The target is a DUF1795 domain-containing protein from Leptospira.

Target sequence: MNRVLFILLIFSVFTSLSTSPENKKEPHSPLNLIIPFDWFPMEPFAGGIFAAKNYNESASVLITRKELIEPVDQGALNKELQMGIIDSIKKGNGRILEFGESEVASRPAFRVHYKDKGSNLHILHITLFKENVMYGIMFFCMGTDPGKRYDVQKMVKKAYFRVDA

Starting nanobody, numbered sequentially along the chain: QLQLVESGGGLVQAGGSLRLSCTASGFTNIMGWFRQGPGKEREFVASISRILRDINYADSVKGRFTISRDNAKNTLYLQMNSLKSEDTAVYYCAAGKNVFAWLPEREILYDYWGKGTRVTVSS

Predicted starting complex, target first:
Amino acid sequence: MNRVLFILLIFSVFTSLSTSPENKKEPHSPLNLIIPFDWFPMEPFAGGIFAAKNYNESASVLITRKELIEPVDQGALNKELQMGIIDSIKKGNGRILEFGESEVASRPAFRVHYKDKGSNLHILHITLFKENVMYGIMFFCMGTDPGKRYDVQKMVKKAYFRVDA
Amino acid sequence: QLQLVESGGGLVQAGGSLRLSCTASGFTNIMGWFRQGPGKEREFVASISRILRDINYADSVKGRFTISRDNAKNTLYLQMNSLKSEDTAVYYCAAGKNVFAWLPEREILYDYWGKGTRVTVSS
């Protein structure tokens, strides 16, 4: 994977959402993944709070957070917000391949699989809310749906919020 | 069709203040202000999200301009202080339905545009 292209795509997706990049990232994310032993944490990028890549760099993950101005209603992923997320991805040069509702970390989540139009990069973008925060979990793979990987499926299935978070 | 109507433009002396408003006829997520000075290309001024703590300013206006919005009235504001002659422009309200803006200064992110309101800053 081209690290420059990879970084530029990540930067493009989340640059405007990280209007507070000067804020120090927490050493521990309130939203956590159980990382497989062949995945290794790395420095978060694009204003993320956690990142990791697998041993051969064929897949990676980024967790993001953005504060809400005010709490979003219970069932926060209504159709209007879902379409707004899709519109945001399209405007960032993403081609939507599949989307749907799911459950992640015991919460309603919205999942979008898309491909960067300028490269062979595939993204699985999962959005969910807890308290006054919009969380994103983004998985990246060249040439293939990240959601078809067993290690990704397990991380999504076992995602959780820390009890004190 | 979503409509955006700007108001509040006018003539003001350098060092003065002016407040622009923009009323939207329907739901918006991202809103922003752009401006076009005489003989110049249209440029980004500021943007604000409906639901995120996500406010952006062009470097040329940071510290002098404040963007805000009232979601109950579907109204966007731009408070312009310490005005300079180079702030003379037609100011355009812009909006999109996207939840977040990757590069908020890019016009392609905004689907709807007002007709503009003229601001003239005199010496």

All structures and binding effects described here are computed predictions, and none has been measured.

The first variant combines V99P with W102L and is inferior by the score to the starting nanobody, which remains the parent sequence. In the parent, binder V99 rests against target L81, G84, I85 and M134 and makes backbone hydrogen bonds to G84 and S88, while binder W102 contacts target V13, S16 and G92. The variant cannot be placed reliably on the target. Proline lacks an amide hydrogen and may disrupt the bonding at position 99, although the two mutations cannot be judged separately.

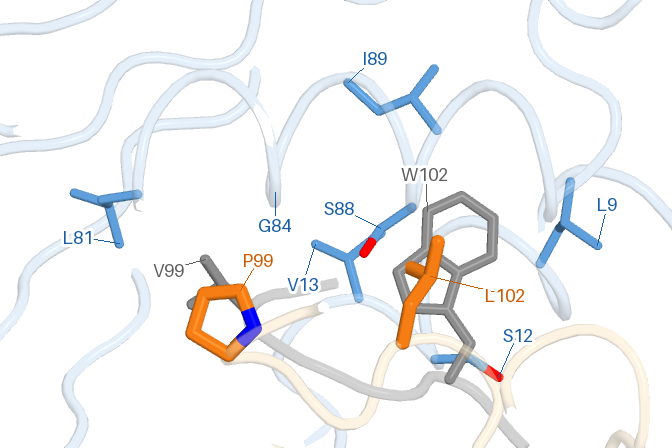
W102L and V99P near target V13, L81, G84 and S88, with old side chains in gray, new ones in orange and target residues in blue. Dashes in these pictures mark polar contacts in a single prediction; some don't hold up in repeat predictions, and the text doesn't count them.

Pairing G96A with A101G gives a variant that is inferior by the score. Binder G96 only grazes target K91 in the parent, as binder A101 does target S16 and L17, and the variant has no dependable bound model. Such marginal contacts do not explain the result, though exchanging glycine and alanine could alter the shapes that the loop adopts.

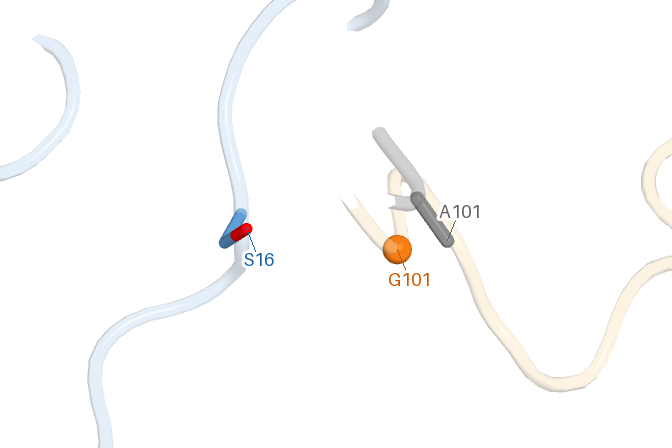
A101G beside target S16.

With R53P and G96A, the nanobody is inferior by the score. Binder R53 normally forms a salt bridge and a main-chain hydrogen bond with target E67, bonds to the backbone of L68 and lies against I69. Proline removes the charge and constrains the backbone, which plausibly disturbs this arrangement. However, the variant's position on the target is uncertain, and G96A may also contribute.

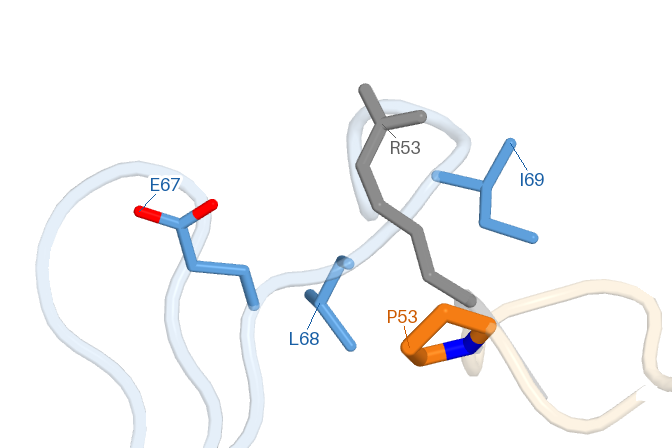
R53P with target E67, L68 and I69.

The combination of I51F and A101S is inferior by the score. In the parent, binder I51 sits against target L68 and shares a backbone hydrogen bond with I69, whereas binder A101 is peripheral. No convincing complex emerges for the variant. An aromatic ring may fit poorly beside target L68, but an effect of the serine cannot be excluded.

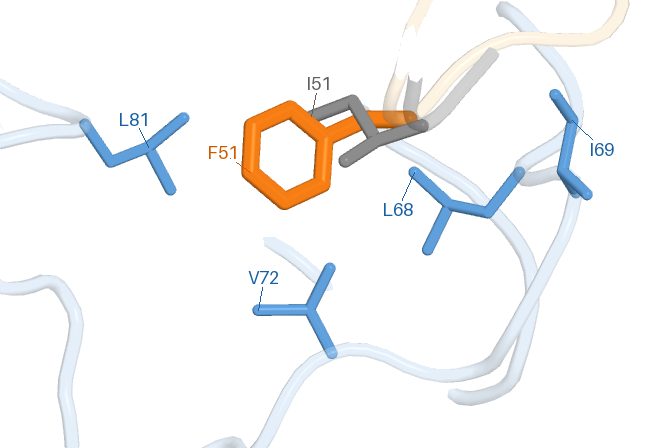
I51F among target L68, I69, V72 and L81.

The single mutation L109V is superior by the score, and this variant becomes the parent sequence. Binder V109 keeps the backbone hydrogen bond to target K91 but gives up the packing that leucine makes against that lysine. Elsewhere, binder W102 exchanges its contact with target V13 for one with F6. The benefit may therefore be indirect, with the shorter, branched side chain letting the loop settle differently.

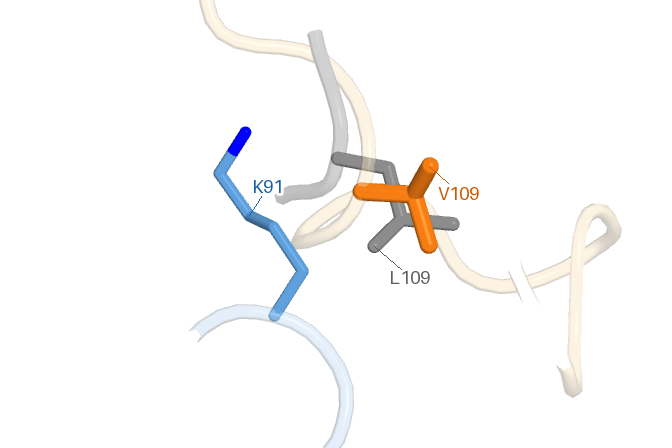
L109V next to target K91.

Adding L52F and R106Q to the new parent yields a variant that is far inferior by the score. Binder L52 lies against target K66 and M134 before the change, and binder R106 is close to the similarly charged target R3. Glutamine would be expected to relieve that repulsion, yet no reliable binding mode is found. The cost could come from the bulkier residue at position 52, from another role of the arginine, or from both.

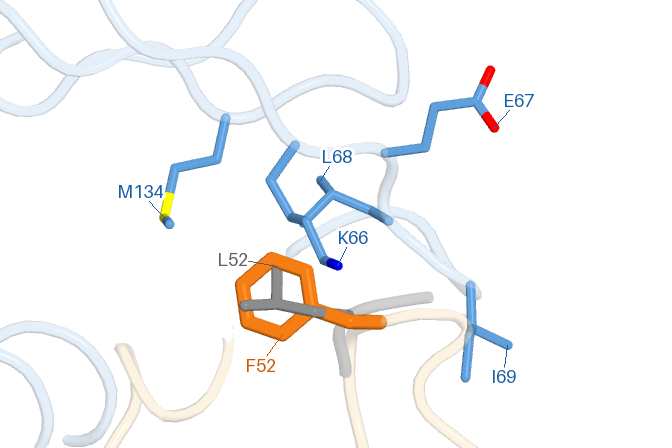
L52F with target K66, L68 and M134.

When L52F is instead paired with I108R, the result is inferior by the score. Binder F52 retains target K66 and M134 and also reaches L68, and binder R108 bonds to the backbone of target K91, a residue that isoleucine only brushes. In exchange, binder R53 loses its packing and main-chain hydrogen bond with target E67, and binder W102 leaves target F6. The new contacts appear not to repay these losses, perhaps because the ring displaces the neighbouring binder backbone.

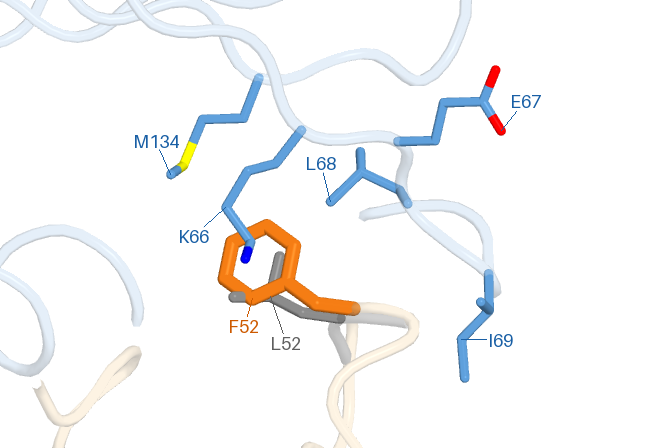
L52F alongside target K66, E67, L68, I69 and M134.

W102V alone is far inferior by the score. In the parent, binder W102 spans target F6, I89, G92 and H125, a largely nonpolar surface suited to a broad indole ring. Valine is much too short to cover the same area, and the variant's placement is unresolved. This particular parent thus seems to depend on the tryptophan to hold its modelled position.

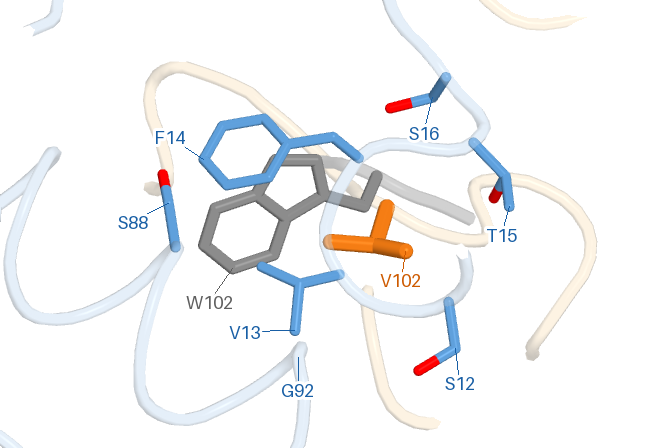
W102V near target V13, S16, S88 and G92.

A variant carrying I51R and W102L is inferior by the score, and by a wide margin. It alters both the binder isoleucine that meets target L68 and the binder tryptophan that covers target I89 and G92. A charge beside nonpolar L68 and the loss of the ring could each be costly, but without a trustworthy complex their shares are unknown.

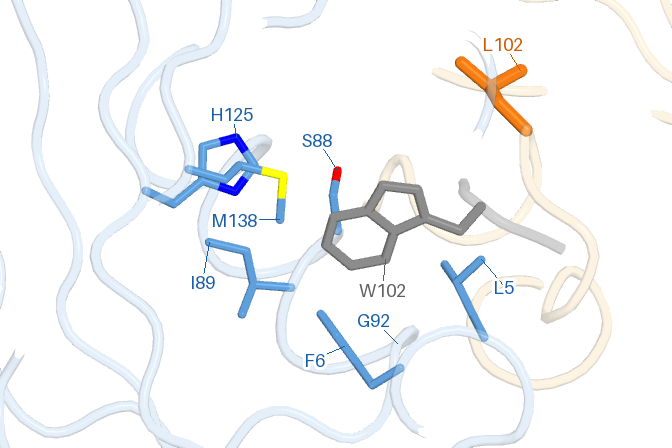
W102L, with the variant laid onto the earlier design's pose, among target F6, I89, G92 and H125.

Together, I51R and V109E leave the nanobody far inferior by the score. The parent uses binder I51 to engage target L68 and I69, and the backbone of binder V109 to bond with target K91. Glutamate could in principle pair with that lysine, but there is no credible bound structure to support the idea. Arginine may be a poor partner for target L68, although this variant does not isolate it.

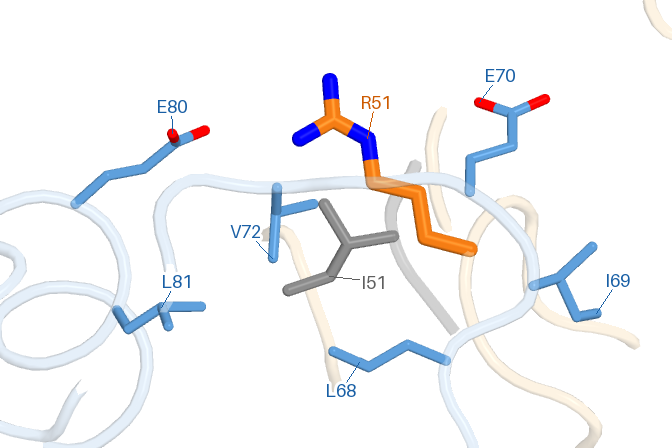
I51R among target L68, I69, E70, E80 and L81.

The variant with N98S and W102L is superior by the score, and both mutations pass into the parent sequence. Binder N98 lies against target D87, S88 and K91, with a backbone hydrogen bond to D87. Serine keeps that bond and the S88 contact, and adds a side-chain hydrogen bond to target D87. Binder L102 has no persistent partner, but binder K97 now meets target D87 and binder F100 meets target M134. A small hydroxyl side chain may seat the loop well enough to offset the missing ring, though neither mutation can be credited alone.

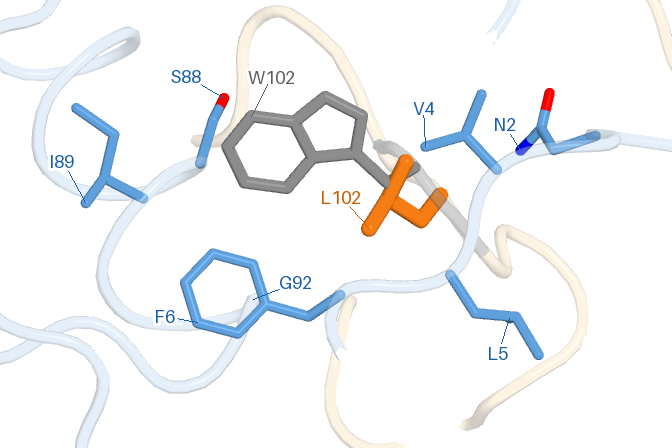
W102L with target F6, S88, I89 and G92.

On this parent, I51F by itself is far inferior by the score. The contacts of binder I51 with target L68 and the I69 backbone give way to an ill-defined complex. Here the loss belongs to a single mutation. Since phenylalanine is also hydrophobic, the site probably selects for size and shape as well as nonpolar character.

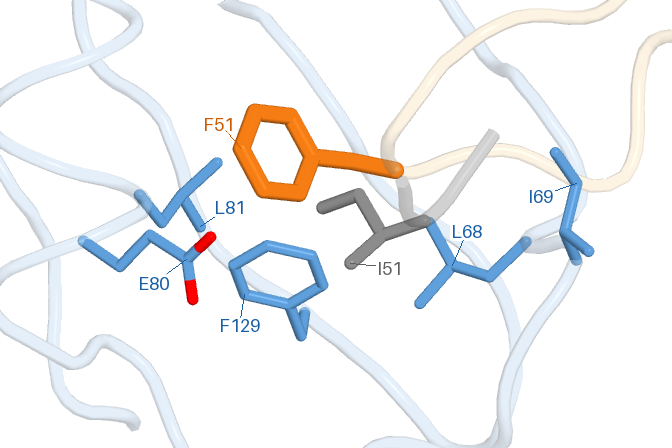
I51F near target L68, I69, L81 and F129.

I51R, introduced alone, is greatly inferior by the score. A long, charged side chain replaces the compact hydrocarbon against target L68, and the nanobody no longer has a well-supported position. Arginine is costly to shield from water, so it may lose the packing and unsettle the backbone bond to target I69 as well.

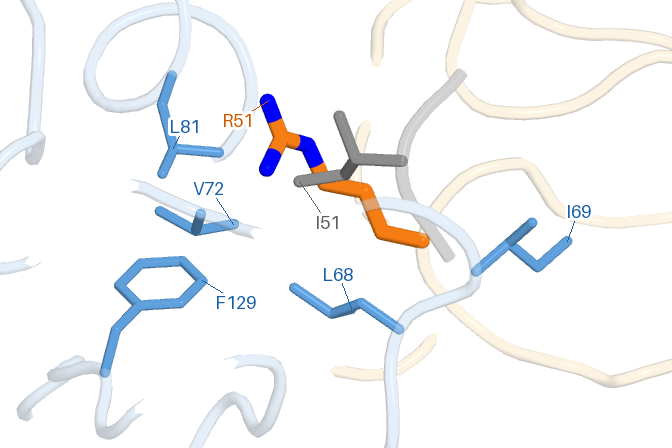
I51R beside target L68, I69, V72, L81 and F129.

By the score, the I51V variant is far inferior to the parent. Valine preserves the branching and nonpolar character of isoleucine and is only one carbon smaller, yet the bound arrangement becomes uncertain. That carbon may be needed to pack against target L68 while the backbone bonds to I69. Taken with the phenylalanine and arginine results, this suggests a close steric fit at binder position 51.

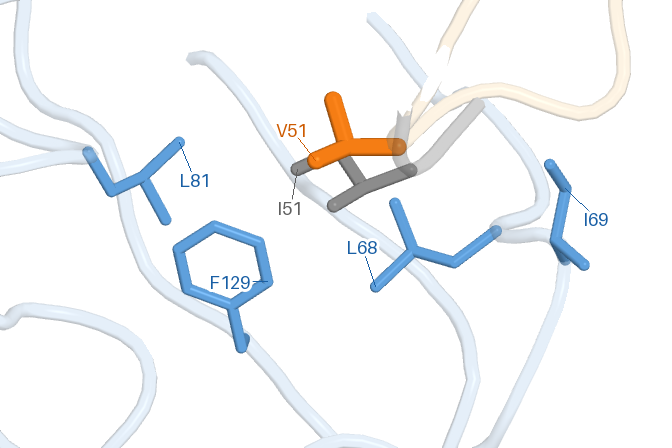
I51V with target L68, I69, L81 and F129.

The mutation L52W produces a variant that is far inferior by the score. Binder L52 fits against target M134 and K66, whose long aliphatic stem can serve as a nonpolar surface. No secure placement is obtained with tryptophan. As both variants containing L52F also fall behind their parent, a reasonable inference is that aromatic bulk is hard to accommodate here.

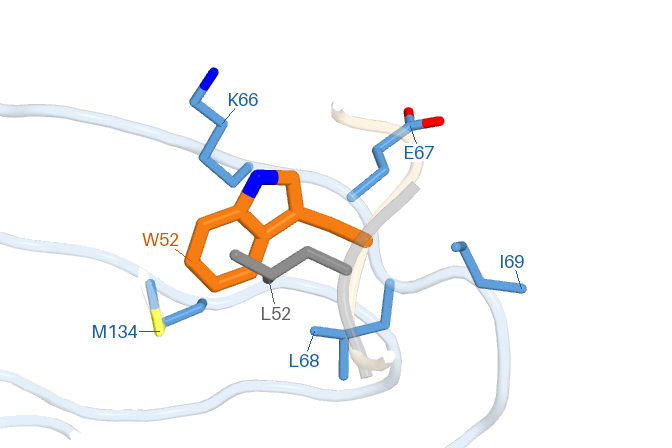
L52W next to target K66, E67, L68 and M134.

With L102V and I108P, the variant is superior by the score and becomes the parent sequence. Neither leucine nor valine at binder position 102 holds a lasting target contact, and proline at 108, like isoleucine, only skims target K91. The contacts therefore do not account for the gain. Proline may stiffen the loop in a useful shape, and valine may be tolerated now because the leucine it replaces is already disengaged.

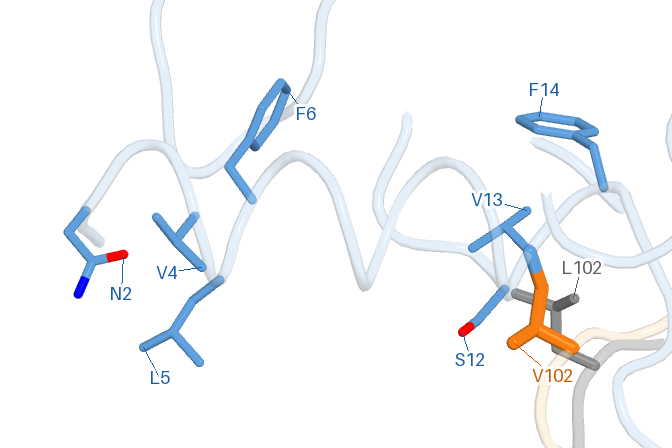
L102V near target N2, F6, S12 and V13.

V102W is superior by the score and is retained. Where valine has no stable partner, binder W102 lies against target I89 and G92. Glycine leaves an open patch on a helix that a flat ring can cover, and the greater reach of tryptophan probably explains its advantage. The result agrees with the earlier loss from W102V alone.

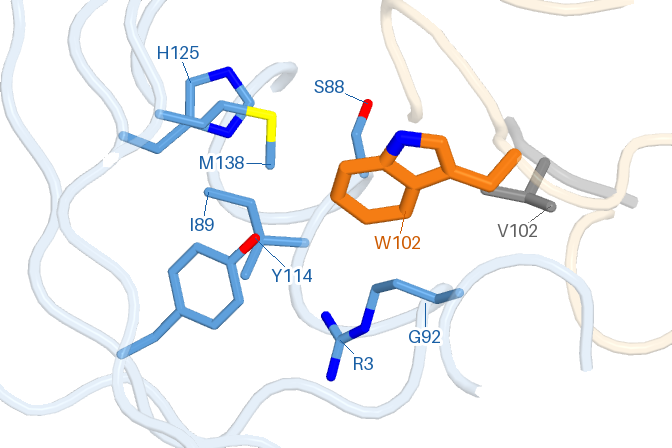
V102W among target S88, I89, G92, Y114 and H125.

This variant is the best of the series and is far superior by the score to the starting nanobody, with a confidently predicted interface. It differs from the start by N98S, I108P and L109V, position 102 having returned to tryptophan.

Final sequence: QLQLVESGGGLVQAGGSLRLSCTASGFTNIMGWFRQGPGKEREFVASISRILRDINYADSVKGRFTISRDNAKNTLYLQMNSLKSEDTAVYYCAAGKSVFAWLPEREPVYDYWGKGTRVTVSS

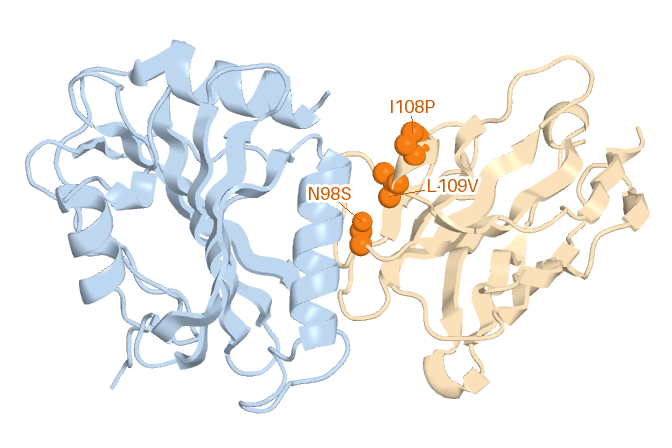
The whole final complex, with the target in pale blue, the binder in pale orange and the side chains from N98S, I108P and L109V as orange spheres.

The predictions favor a binder that engages two regions of this target. The first is the strand and loop from target K66 to I69, together with M134, which binder I51, L52 and R53 hold through packing and backbone hydrogen bonds. Isoleucine is preferred at 51 over smaller, aromatic or positively charged replacements, and leucine at 52 over aromatic ones. Arginine at 53 lies along target E67 and I69, although the only alternative examined is proline in a double mutant.

The second region is the helical surface from target E80 to G92. Here the predictions favor a compact hydrophobic residue at binder position 99 against target L81, G84 and I85, and tryptophan at 102 over target I89 and G92. Binder F27 and F100 add aromatic packing on target E80 and S88, respectively, while target K91 takes a hydrogen bond with the backbone of binder V109 and a salt bridge with binder D111. Valine is preferred to leucine at 109. A serine at binder position 98 that bonds to target D87 and a proline at 108 also belong to the favored design, though each is supported only as part of a pair.

For predicted binding, the binder changes to avoid are replacing I51, enlarging L52, shrinking W102 and, more tentatively, placing proline at 53 or 99, where the backbone itself bonds to the target.